The binder covered a largely helical surface of a histidine kinase from Actinomycetes, where exposed leucines lay among charged side chains and beside the C-terminal tail. It was a nanobody of 122 residues, numbered here sequentially rather than by an antibody scheme.

Target sequence: MERLPELVRSAGIPVTLSVTPVAVPRLLQLTAYRIVQEALSNVVQHAAASRAAVAVRVDGGALVVDVVDDGAARPSVQPGYGLSGMRERAALVGGTLSAGPDPGGGFRVHAELPLEAP

Starting nanobody: QVQLQESGGGLVQAGGSLRLSCAKSGRTGEILVMGWFRQAPGKEREFVAAISVSGGYTNYADSVKGRFTILRDKGMNTAYLQMNSLEPEDTAVYYCAAAVGEEKFFDIDTFWGQGTQVTVSS

Co-folded model of the target and the binder:
Amino acid sequence: MERLPELVRSAGIPVTLSVTPVAVPRLLQLTAYRIVQEALSNVVQHAAASRAAVAVRVDGGALVVDVVDDGAARPSVQPGYGLSGMRERAALVGGTLSAGPDPGGGFRVHAELPLEAP
Amino acid sequence: QVQLQESGGGLVQAGGSLRLSCAKSGRTGEILVMGWFRQAPGKEREFVAAISVSGGYTNYADSVKGRFTILRDKGMNTAYLQMNSLEPEDTAVYYCAAAVGEEKFFDIDTFWGQGTQVTVSS
Repeated sequence: MERLPELVRSAGIPVTLSVTPVAVPRLLQLTAYRIVQEALSNVVQHAAASRAAVAVRVDGGALVVDVVDDGAARPSVQPGYGLSGMRERAALVGGTLSAGPDPGGGFRVHAELPLEAP
Repeated sequence: QVQLQESGGGLVQAGGSLRLSCAKSGRTGEILVMGWFRQAPGKEREFVAAISVSGGYTNYADSVKGRFTILRDKGMNTAYLQMNSLEPEDTAVYYCAAAVGEEKFFDIDTFWGQGTQVTVSS
């Protein structure tokens, strides 16, 4: 969790970071970091976005990760976009990951990683 | 370089059992999680089971709960998938996956085996 500020500063676009300071298992910290890294890379490569928001919080017994950009909404996510890889990372720790157009515009990656799994 | 090698696949009749093995080789990083995914022809690869490095925590897809058991051999960097009460719908290529991390560098990568075919005949 403490490495997220450095990651978002290096993204190449303005990123708002909101992290709830809680102790979580190391495996979940590493998994969340990697998901954020991949999601931001996708924002930079695929969206005409001027900014993104990253939120990492504990909710309902899970570590919740949200990455949302303000780019033009895409009608669909193509296979091989890297989504399957992020979803598989979440599954290995007992979590879930979804991604798609955000109702408010832009693109959203949302992951839930159970705190009691690893 | 991390390499994963699956074994134990094959042809089995419905209701039968198979045990898959996945061995890690290479000297890079520490295994944090090992698991199994499967891919049937024309479908996306789907999660089956995973086990943490401690061996005390396991996770299963709903479709295999109660029939499959994932195990880990602490001393040999090997994960096993015991598959009981097999059904034709379990037919797929089964892939081993490992999440490998470097504690010092705060990094984690997922590695994949080449897959092993499991065919369940009716």

All structures and outcomes below were computed, and no affinity was measured. Each variant was compared with the template, the best design up to that point. Mutations always refer to the nanobody.

## Variant 1: F106L and I108L

In CDR3, Phe106 lay against target Arg3, Gln29, Leu30 and Tyr33, and Ile108 against Leu30. Changing both to leucine was predicted to be harmless. Leu106 kept only Arg3 and Leu30, while Leu108 added Thr31 and a backbone hydrogen bond to Arg34, so losses and gains may have cancelled.

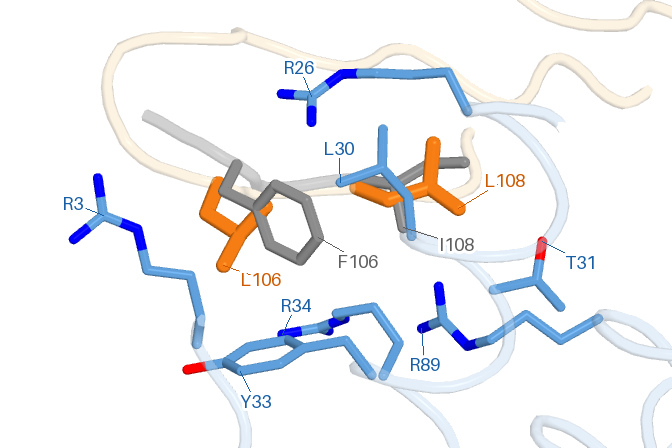
I108L and F106L near target Arg3, Leu30 and Arg34, with old side chains gray, new ones orange and target residues blue. Here and below, any dashes link polar atoms that lie close in one sampled model; the text follows the consensus of the predictions, so the two can differ.

## Variant 2: G35L and T110S

Gly35 in CDR1 grazed target Leu92, and Thr110 in CDR3 grazed Arg89 and Leu92. The variant underperformed badly in silico, and no reliable complex emerged. A leucine may not have fitted where glycine had been, though the serine could also have contributed.

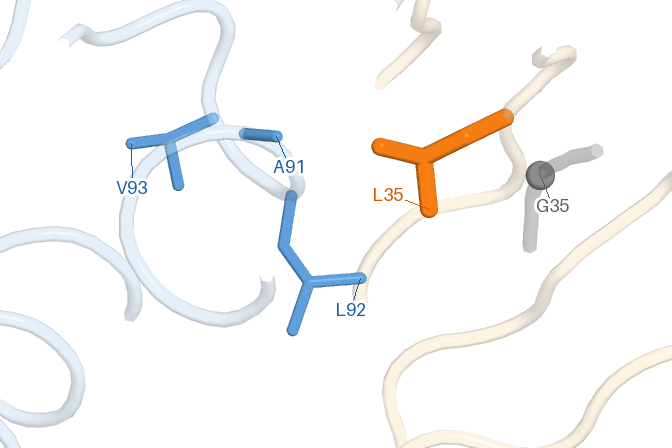
G35L beside target Ala91, Leu92 and Val93.

## Variant 3: L32F and D109T

Leu32 in CDR1 rested on target Leu27, while Asp109 in CDR3 brushed Arg34 and Arg89. Predicted affinity hardly moved. Phe32 reached Leu30 as well as Leu27, and Thr109 stayed loosely near Arg34, but the wider hydrophobic contact brought no evident net gain.

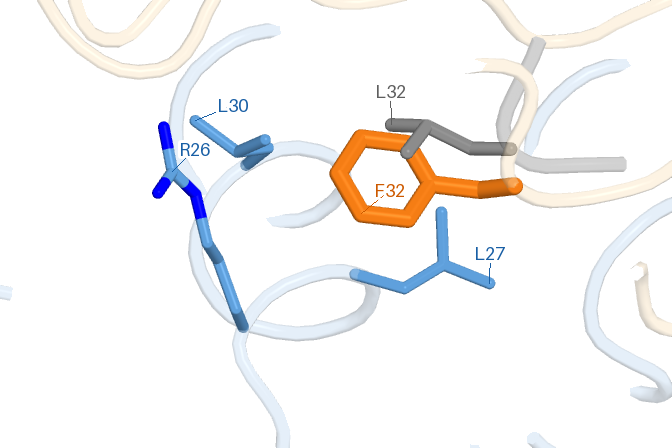
L32F with target Arg26, Leu27 and Leu30.

## Variant 4: E103N and F106L

Glu103 in CDR3 lightly touched target Arg26, and Phe106 covered the patch from Arg3 to Tyr33. This pair was inferior by the score and gave no dependable pose. Since F106L had been tolerated alongside I108L, suspicion fell on Asn103 or on the combination.

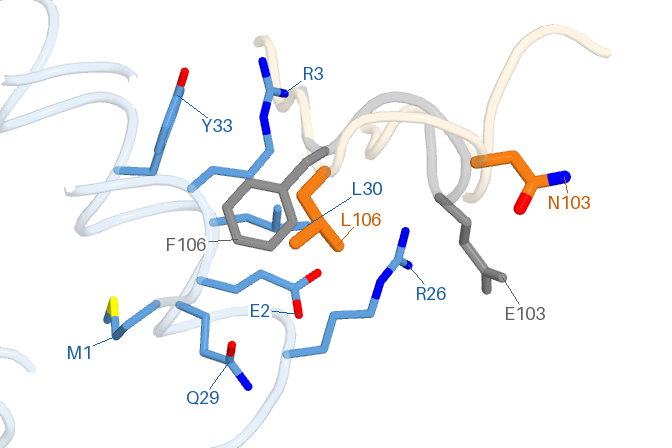
F106L and E103N near target Arg3, Arg26, Leu30 and Tyr33.

## Variant 5: L32D and G35L

Leu32 contacted target Leu27, and Gly35 sat at the edge of Leu92. Together the mutations were predicted to be very harmful, leaving the binding mode unresolved. A carboxylate is a poor partner for leucine, but G35L had already appeared in one such collapse, so the cause remained ambiguous.

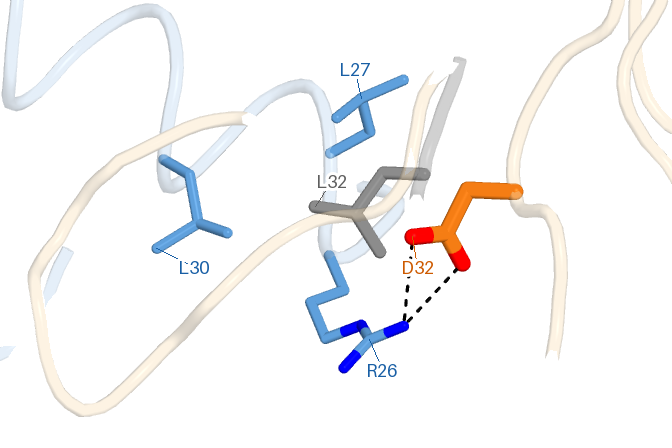
L32D with target Arg26, Leu27 and Leu30.

## Variant 6: Y57R and T110L

Tyr57 in CDR2 leaned on Ala117 and Pro118 of the target's tail, and Thr110 only skimmed Arg89 and Leu92. Predicted affinity increased, and this variant became the template. Arg57 lay along Glu116 and Ala117, while Leu110 packed against Arg89 and Leu92. A positive charge near the acidic tail and a larger hydrophobic group on the helix were both plausible contributors.

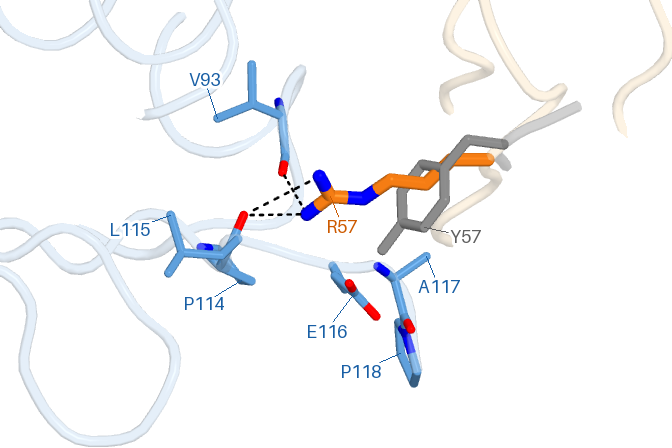
Y57R beside the target's tail, including Glu116, Ala117 and Pro118.

## Variant 7: G35K and L110G

Gly35 was in marginal contact with target Leu92, and Leu110 pressed on Arg89 and Leu92. The changes were predicted to diminish binding sharply, and no convincing pose was found. Glycine removed the packing side chain at 110, while lysine probably forced bulk and charge toward Leu92.

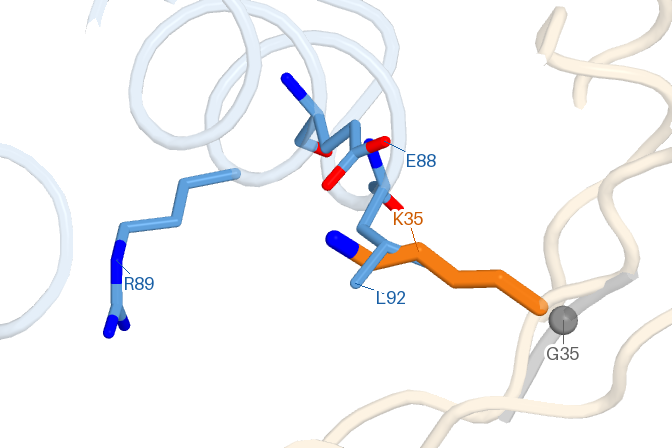
G35K, laid onto the template's pose, near target Glu88, Arg89 and Leu92.

## Variant 8: L32M and E103D

Leu32 lay on target Leu27, and Glu103 just reached Arg26. By the score, variant and template were about equal. Met32 spanned Leu27 and Leu30, and Asp103 formed a salt bridge with Arg26. Such ion pairs often add little when water competes for both charges.

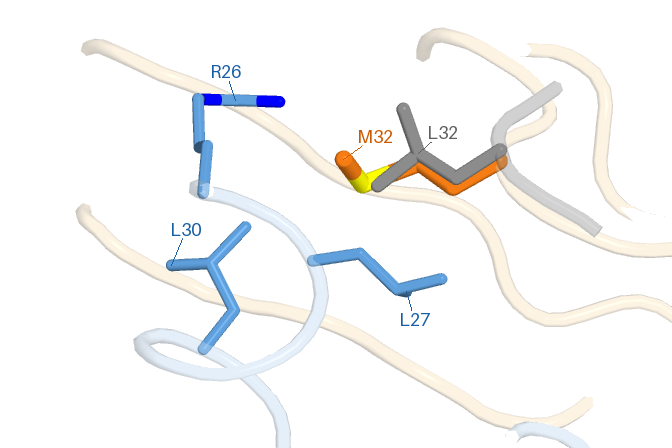
L32M with target Arg26, Leu27 and Leu30.

## Variant 9: F105G and I108L

Phe105 in CDR3 had no persistent target contact, whereas Ile108 touched Leu30 and Arg34 and made a backbone hydrogen bond to the latter. The variant outperformed the template in silico and replaced it. Gly105 grazed Arg26 and Leu30. Leu108 nestled against Leu27, Leu30 and Thr31, its backbone now bonding to Arg89. Nanobody Asp107 and Asp109 lost their salt bridges to Arg34, suggesting that the loop had resettled and that better packing outweighed those ion pairs.

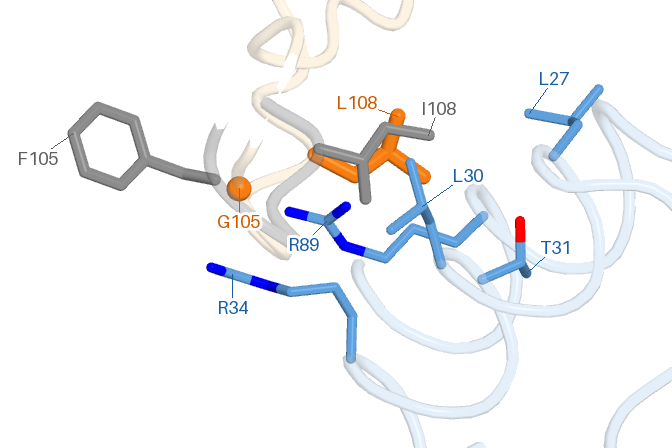
I108L and F105G near target Leu27, Leu30, Thr31 and Arg89.

## Variant 10: G35L and L108N

Gly35 bordered target Leu92, while Leu108 engaged Leu27, Leu30, Thr31 and Arg89. Predicted affinity decreased steeply, and the complex could not be modelled with confidence. Asparagine was a poor match for the hydrophobic patch, although crowding at position 35 might alone have sufficed.

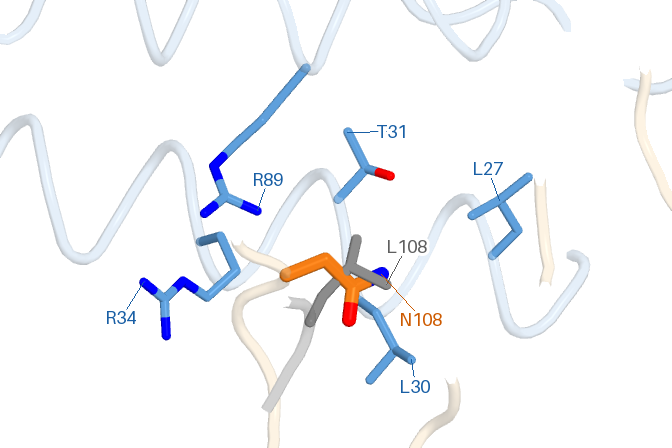
L108N, laid onto the template's pose, near target Leu27, Leu30 and Thr31.

## Variant 11: A50S and F106L

Ala50 in CDR2 touched target Leu92, and Phe106 met Arg3, Leu30 and Tyr33. The pair proved neutral in silico, so the template stood. Ser50 kept its contact and added a hydrogen bond to the Leu92 backbone, while Leu106 let go of Leu30. Both positions seemed to accept conservative changes.

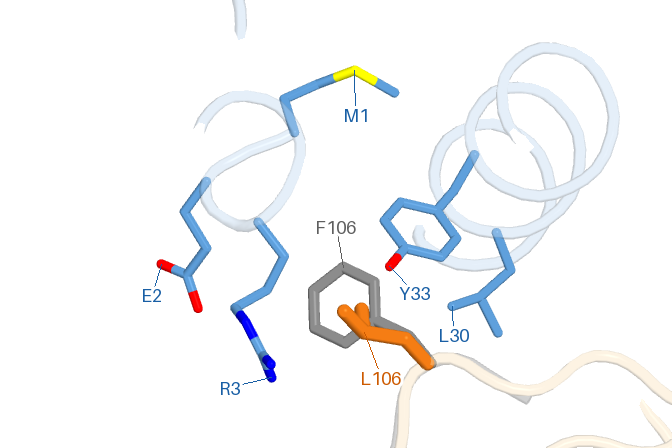
F106L with target Arg3, Leu30 and Tyr33.

## Variant 12: V33R and F106D

Val33 in CDR1 bridged target Leu27 and Leu92, and Phe106 rested on Arg3, Leu30 and Tyr33. These mutations were predicted to be harmful. Arg33 touched Leu27 and Val93 and bonded to the Leu92 backbone, and Asp106 paired with Arg3 but left Leu30 and Tyr33. Nanobody Arg57 also lost its hydrogen bonds to the Val93 and Pro114 backbone. The new polar contacts apparently did not repay these losses.

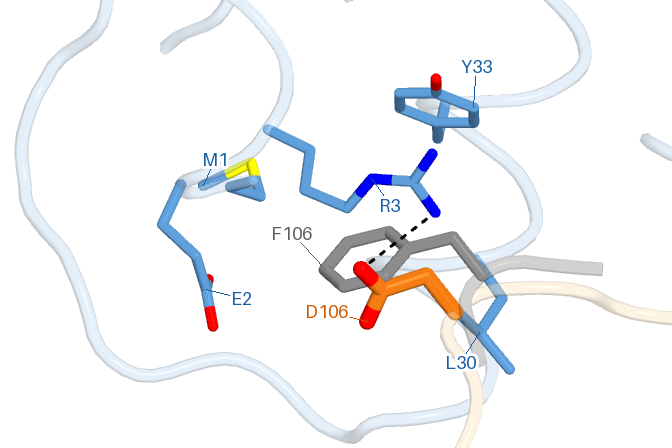
F106D with target Arg3, Leu30 and Tyr33.

## Variant 13: G105Q and F106Y

Gly105 brushed target Arg26 and Leu30, next to Phe106 on Arg3, Leu30 and Tyr33. Predicted affinity stayed about level. Tyr106 preserved the ring's contacts and added hydrogen bonds to Glu2 and the Met1 backbone, perhaps worth little at a mobile chain end. Gln105 grazed Leu30, so glycine did not appear essential there.

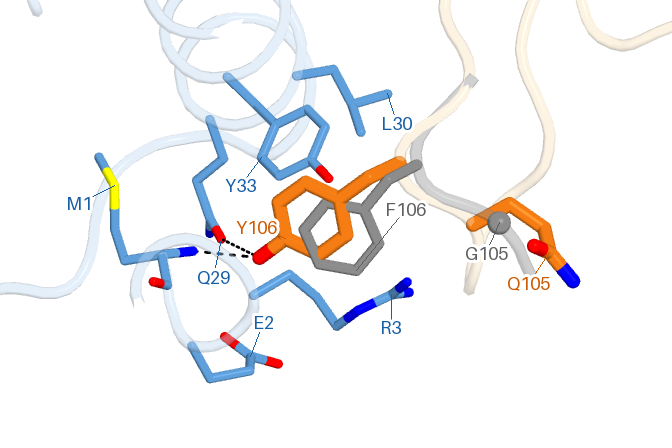
F106Y and G105Q near target Met1, Glu2, Arg3 and Leu30.

## Variant 14: V33F and E103S

Val33 sat against target Leu27 and Leu92, and Glu103 was loosely near Arg26. The result was far inferior by the score. Phe33 still touched both leucines, and Ser103 made no lasting contact. The contacts did not explain so large a drop, though the ring may have been too bulky.

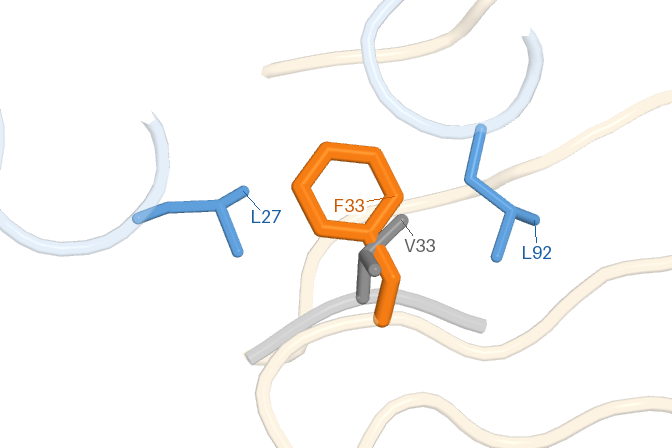
V33F with target Leu27 and Leu92.

## Variant 15: L32F and E103P

Leu32 met target Leu27, while Glu103 skirted Arg26. The substitutions were predicted to be harmless but no help. Phe32 spread over Arg26, Leu27 and Leu30, and the backbones of Pro103 and Gly105 hydrogen-bonded to Arg26. A negative charge at 103 thus seemed dispensable, at least in this combination.

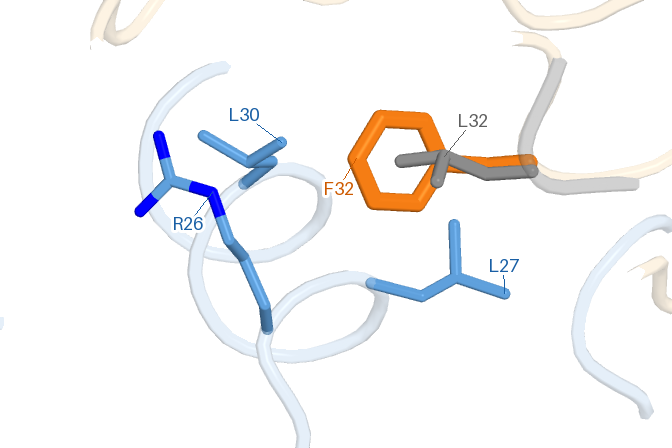
L32F beside target Arg26, Leu27 and Leu30.

## Variant 16: L32P and L110S

Leu32 lay on target Leu27, and Leu110 now made light contact with Glu88, Arg89 and Leu92. In silico, the variant underperformed by a wide margin. Pro32 still touched Leu27, and Ser110 grazed Arg89 and Leu92. However, nanobody Glu30, Val33 and Phe47 lost contacts with Arg26, Leu27 and Leu92, respectively. Proline may have distorted CDR1, or serine may have left the helix poorly covered.

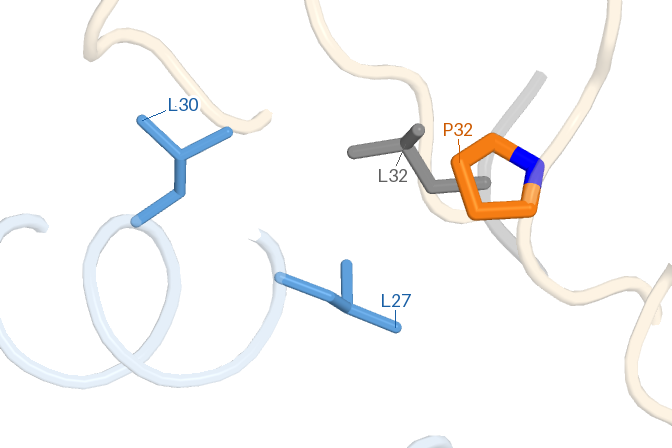
L32P with target Leu27 and Leu30.

## Variant 17: R57L and E103W

Arg57 hydrogen-bonded to the target backbone at Val93 and Pro114 and lay against Glu116, while Glu103 brushed Arg26. The pair was predicted to diminish binding greatly. Leu57 touched only Pro118, Trp103 stayed marginal at Arg26, and nanobody Phe106 slipped off Tyr33. Leucine's inability to make those hydrogen bonds was a likely cause, though the tryptophan could not be excluded.

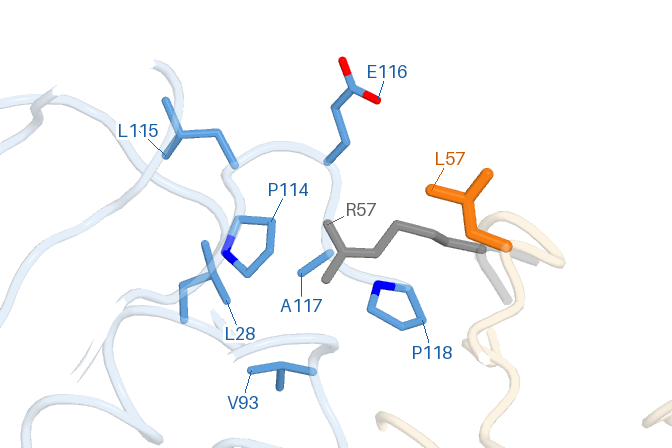
R57L near target Val93, Pro114, Glu116 and Pro118.

## Variant 18: A99L and G101L

Neither Ala99 nor Gly101, both in CDR3, touched the target consistently. Two leucines there were predicted to boost binding, and the variant became the template. Leu99 reached target Leu92 and Leu101 reached Leu30. Nanobody Phe106 gave up Leu30 and Tyr33 but gained a backbone hydrogen bond to Arg3, Asp109 regained Arg34, and Glu102 lost a backbone bond to Arg26. Fuller burial of the target's leucines probably drove the gain, although neither mutation was tested alone.

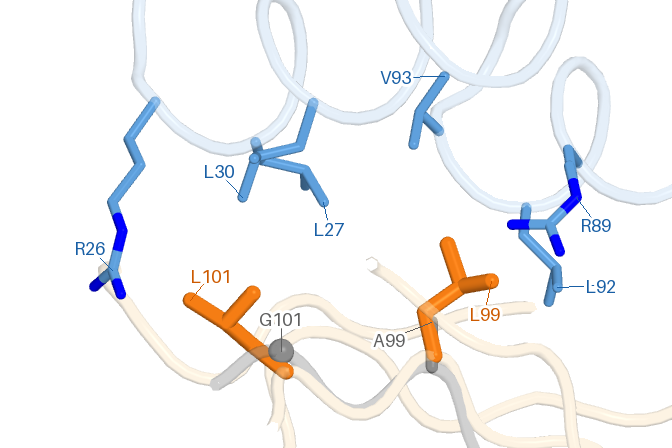
A99L and G101L near target Leu27, Leu30 and Leu92.

## Variant 19: S52D and V53M

Ser52 and Val53 in CDR2 had no stable hold on the target. Predicted affinity was essentially unchanged. Asp52 grazed Leu27 and Met53 found no steady partner, consistent with peripheral positions. The bonds from nanobody Glu30 to Arg26 and from Phe106 to Arg3 disappeared without evident cost.

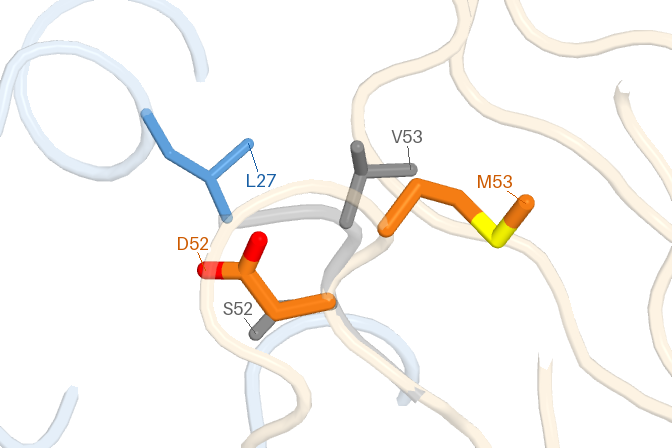
S52D and V53M near target Leu27.

## What the target wanted

The best design was variant 18, carrying Y57R, A99L, G101L, F105G, I108L and T110L. It was far superior to the starting nanobody by the score, with a confidently modelled interface.

Final nanobody: QVQLQESGGGLVQAGGSLRLSCAKSGRTGEILVMGWFRQAPGKEREFVAAISVSGGRTNYADSVKGRFTILRDKGMNTAYLQMNSLEPEDTAVYYCAALVLEEKGFDLDLFWGQGTQVTVSS

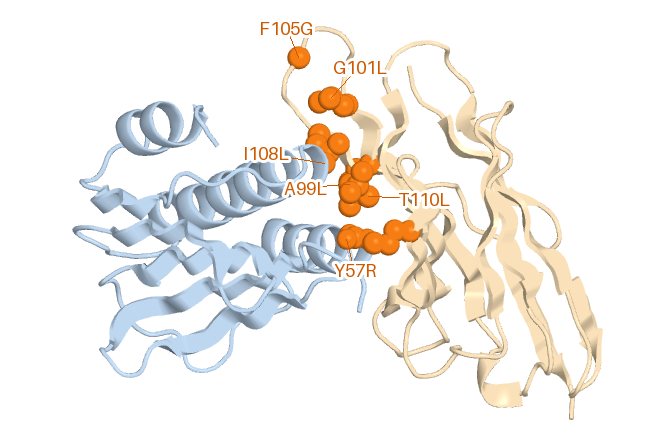
The final complex, with the target pale blue, the nanobody pale orange and side chains that differ from the start as orange spheres.

The predictions favored hydrophobic cover for three target leucines. Leu92 was enclosed by nanobody Val33, Phe37, Phe47, Ala50, Ala97 and Leu99, Leu27 was met by Leu32 and Val33, and Leu30 by Leu101 and Leu108. Alongside them, Leu110 lay on target Arg89 and Trp112 on Glu88. Arginine was the favored residue at 57, where it could bond to the target backbone. Position 32 accepted leucine, methionine or phenylalanine, and 106 accepted leucine or an aromatic ring.

The predictions disfavored any replacement tried for Gly35, arginine or phenylalanine at 33, aspartate or proline at 32, aspartate at 106, asparagine at 108, and glycine or serine at 110, although each was seen only with a second mutation. Extra polar bonds to target Arg3 or Arg26 did not by themselves signal a gain, and well-fitted aliphatic packing appeared the better route to higher predicted affinity.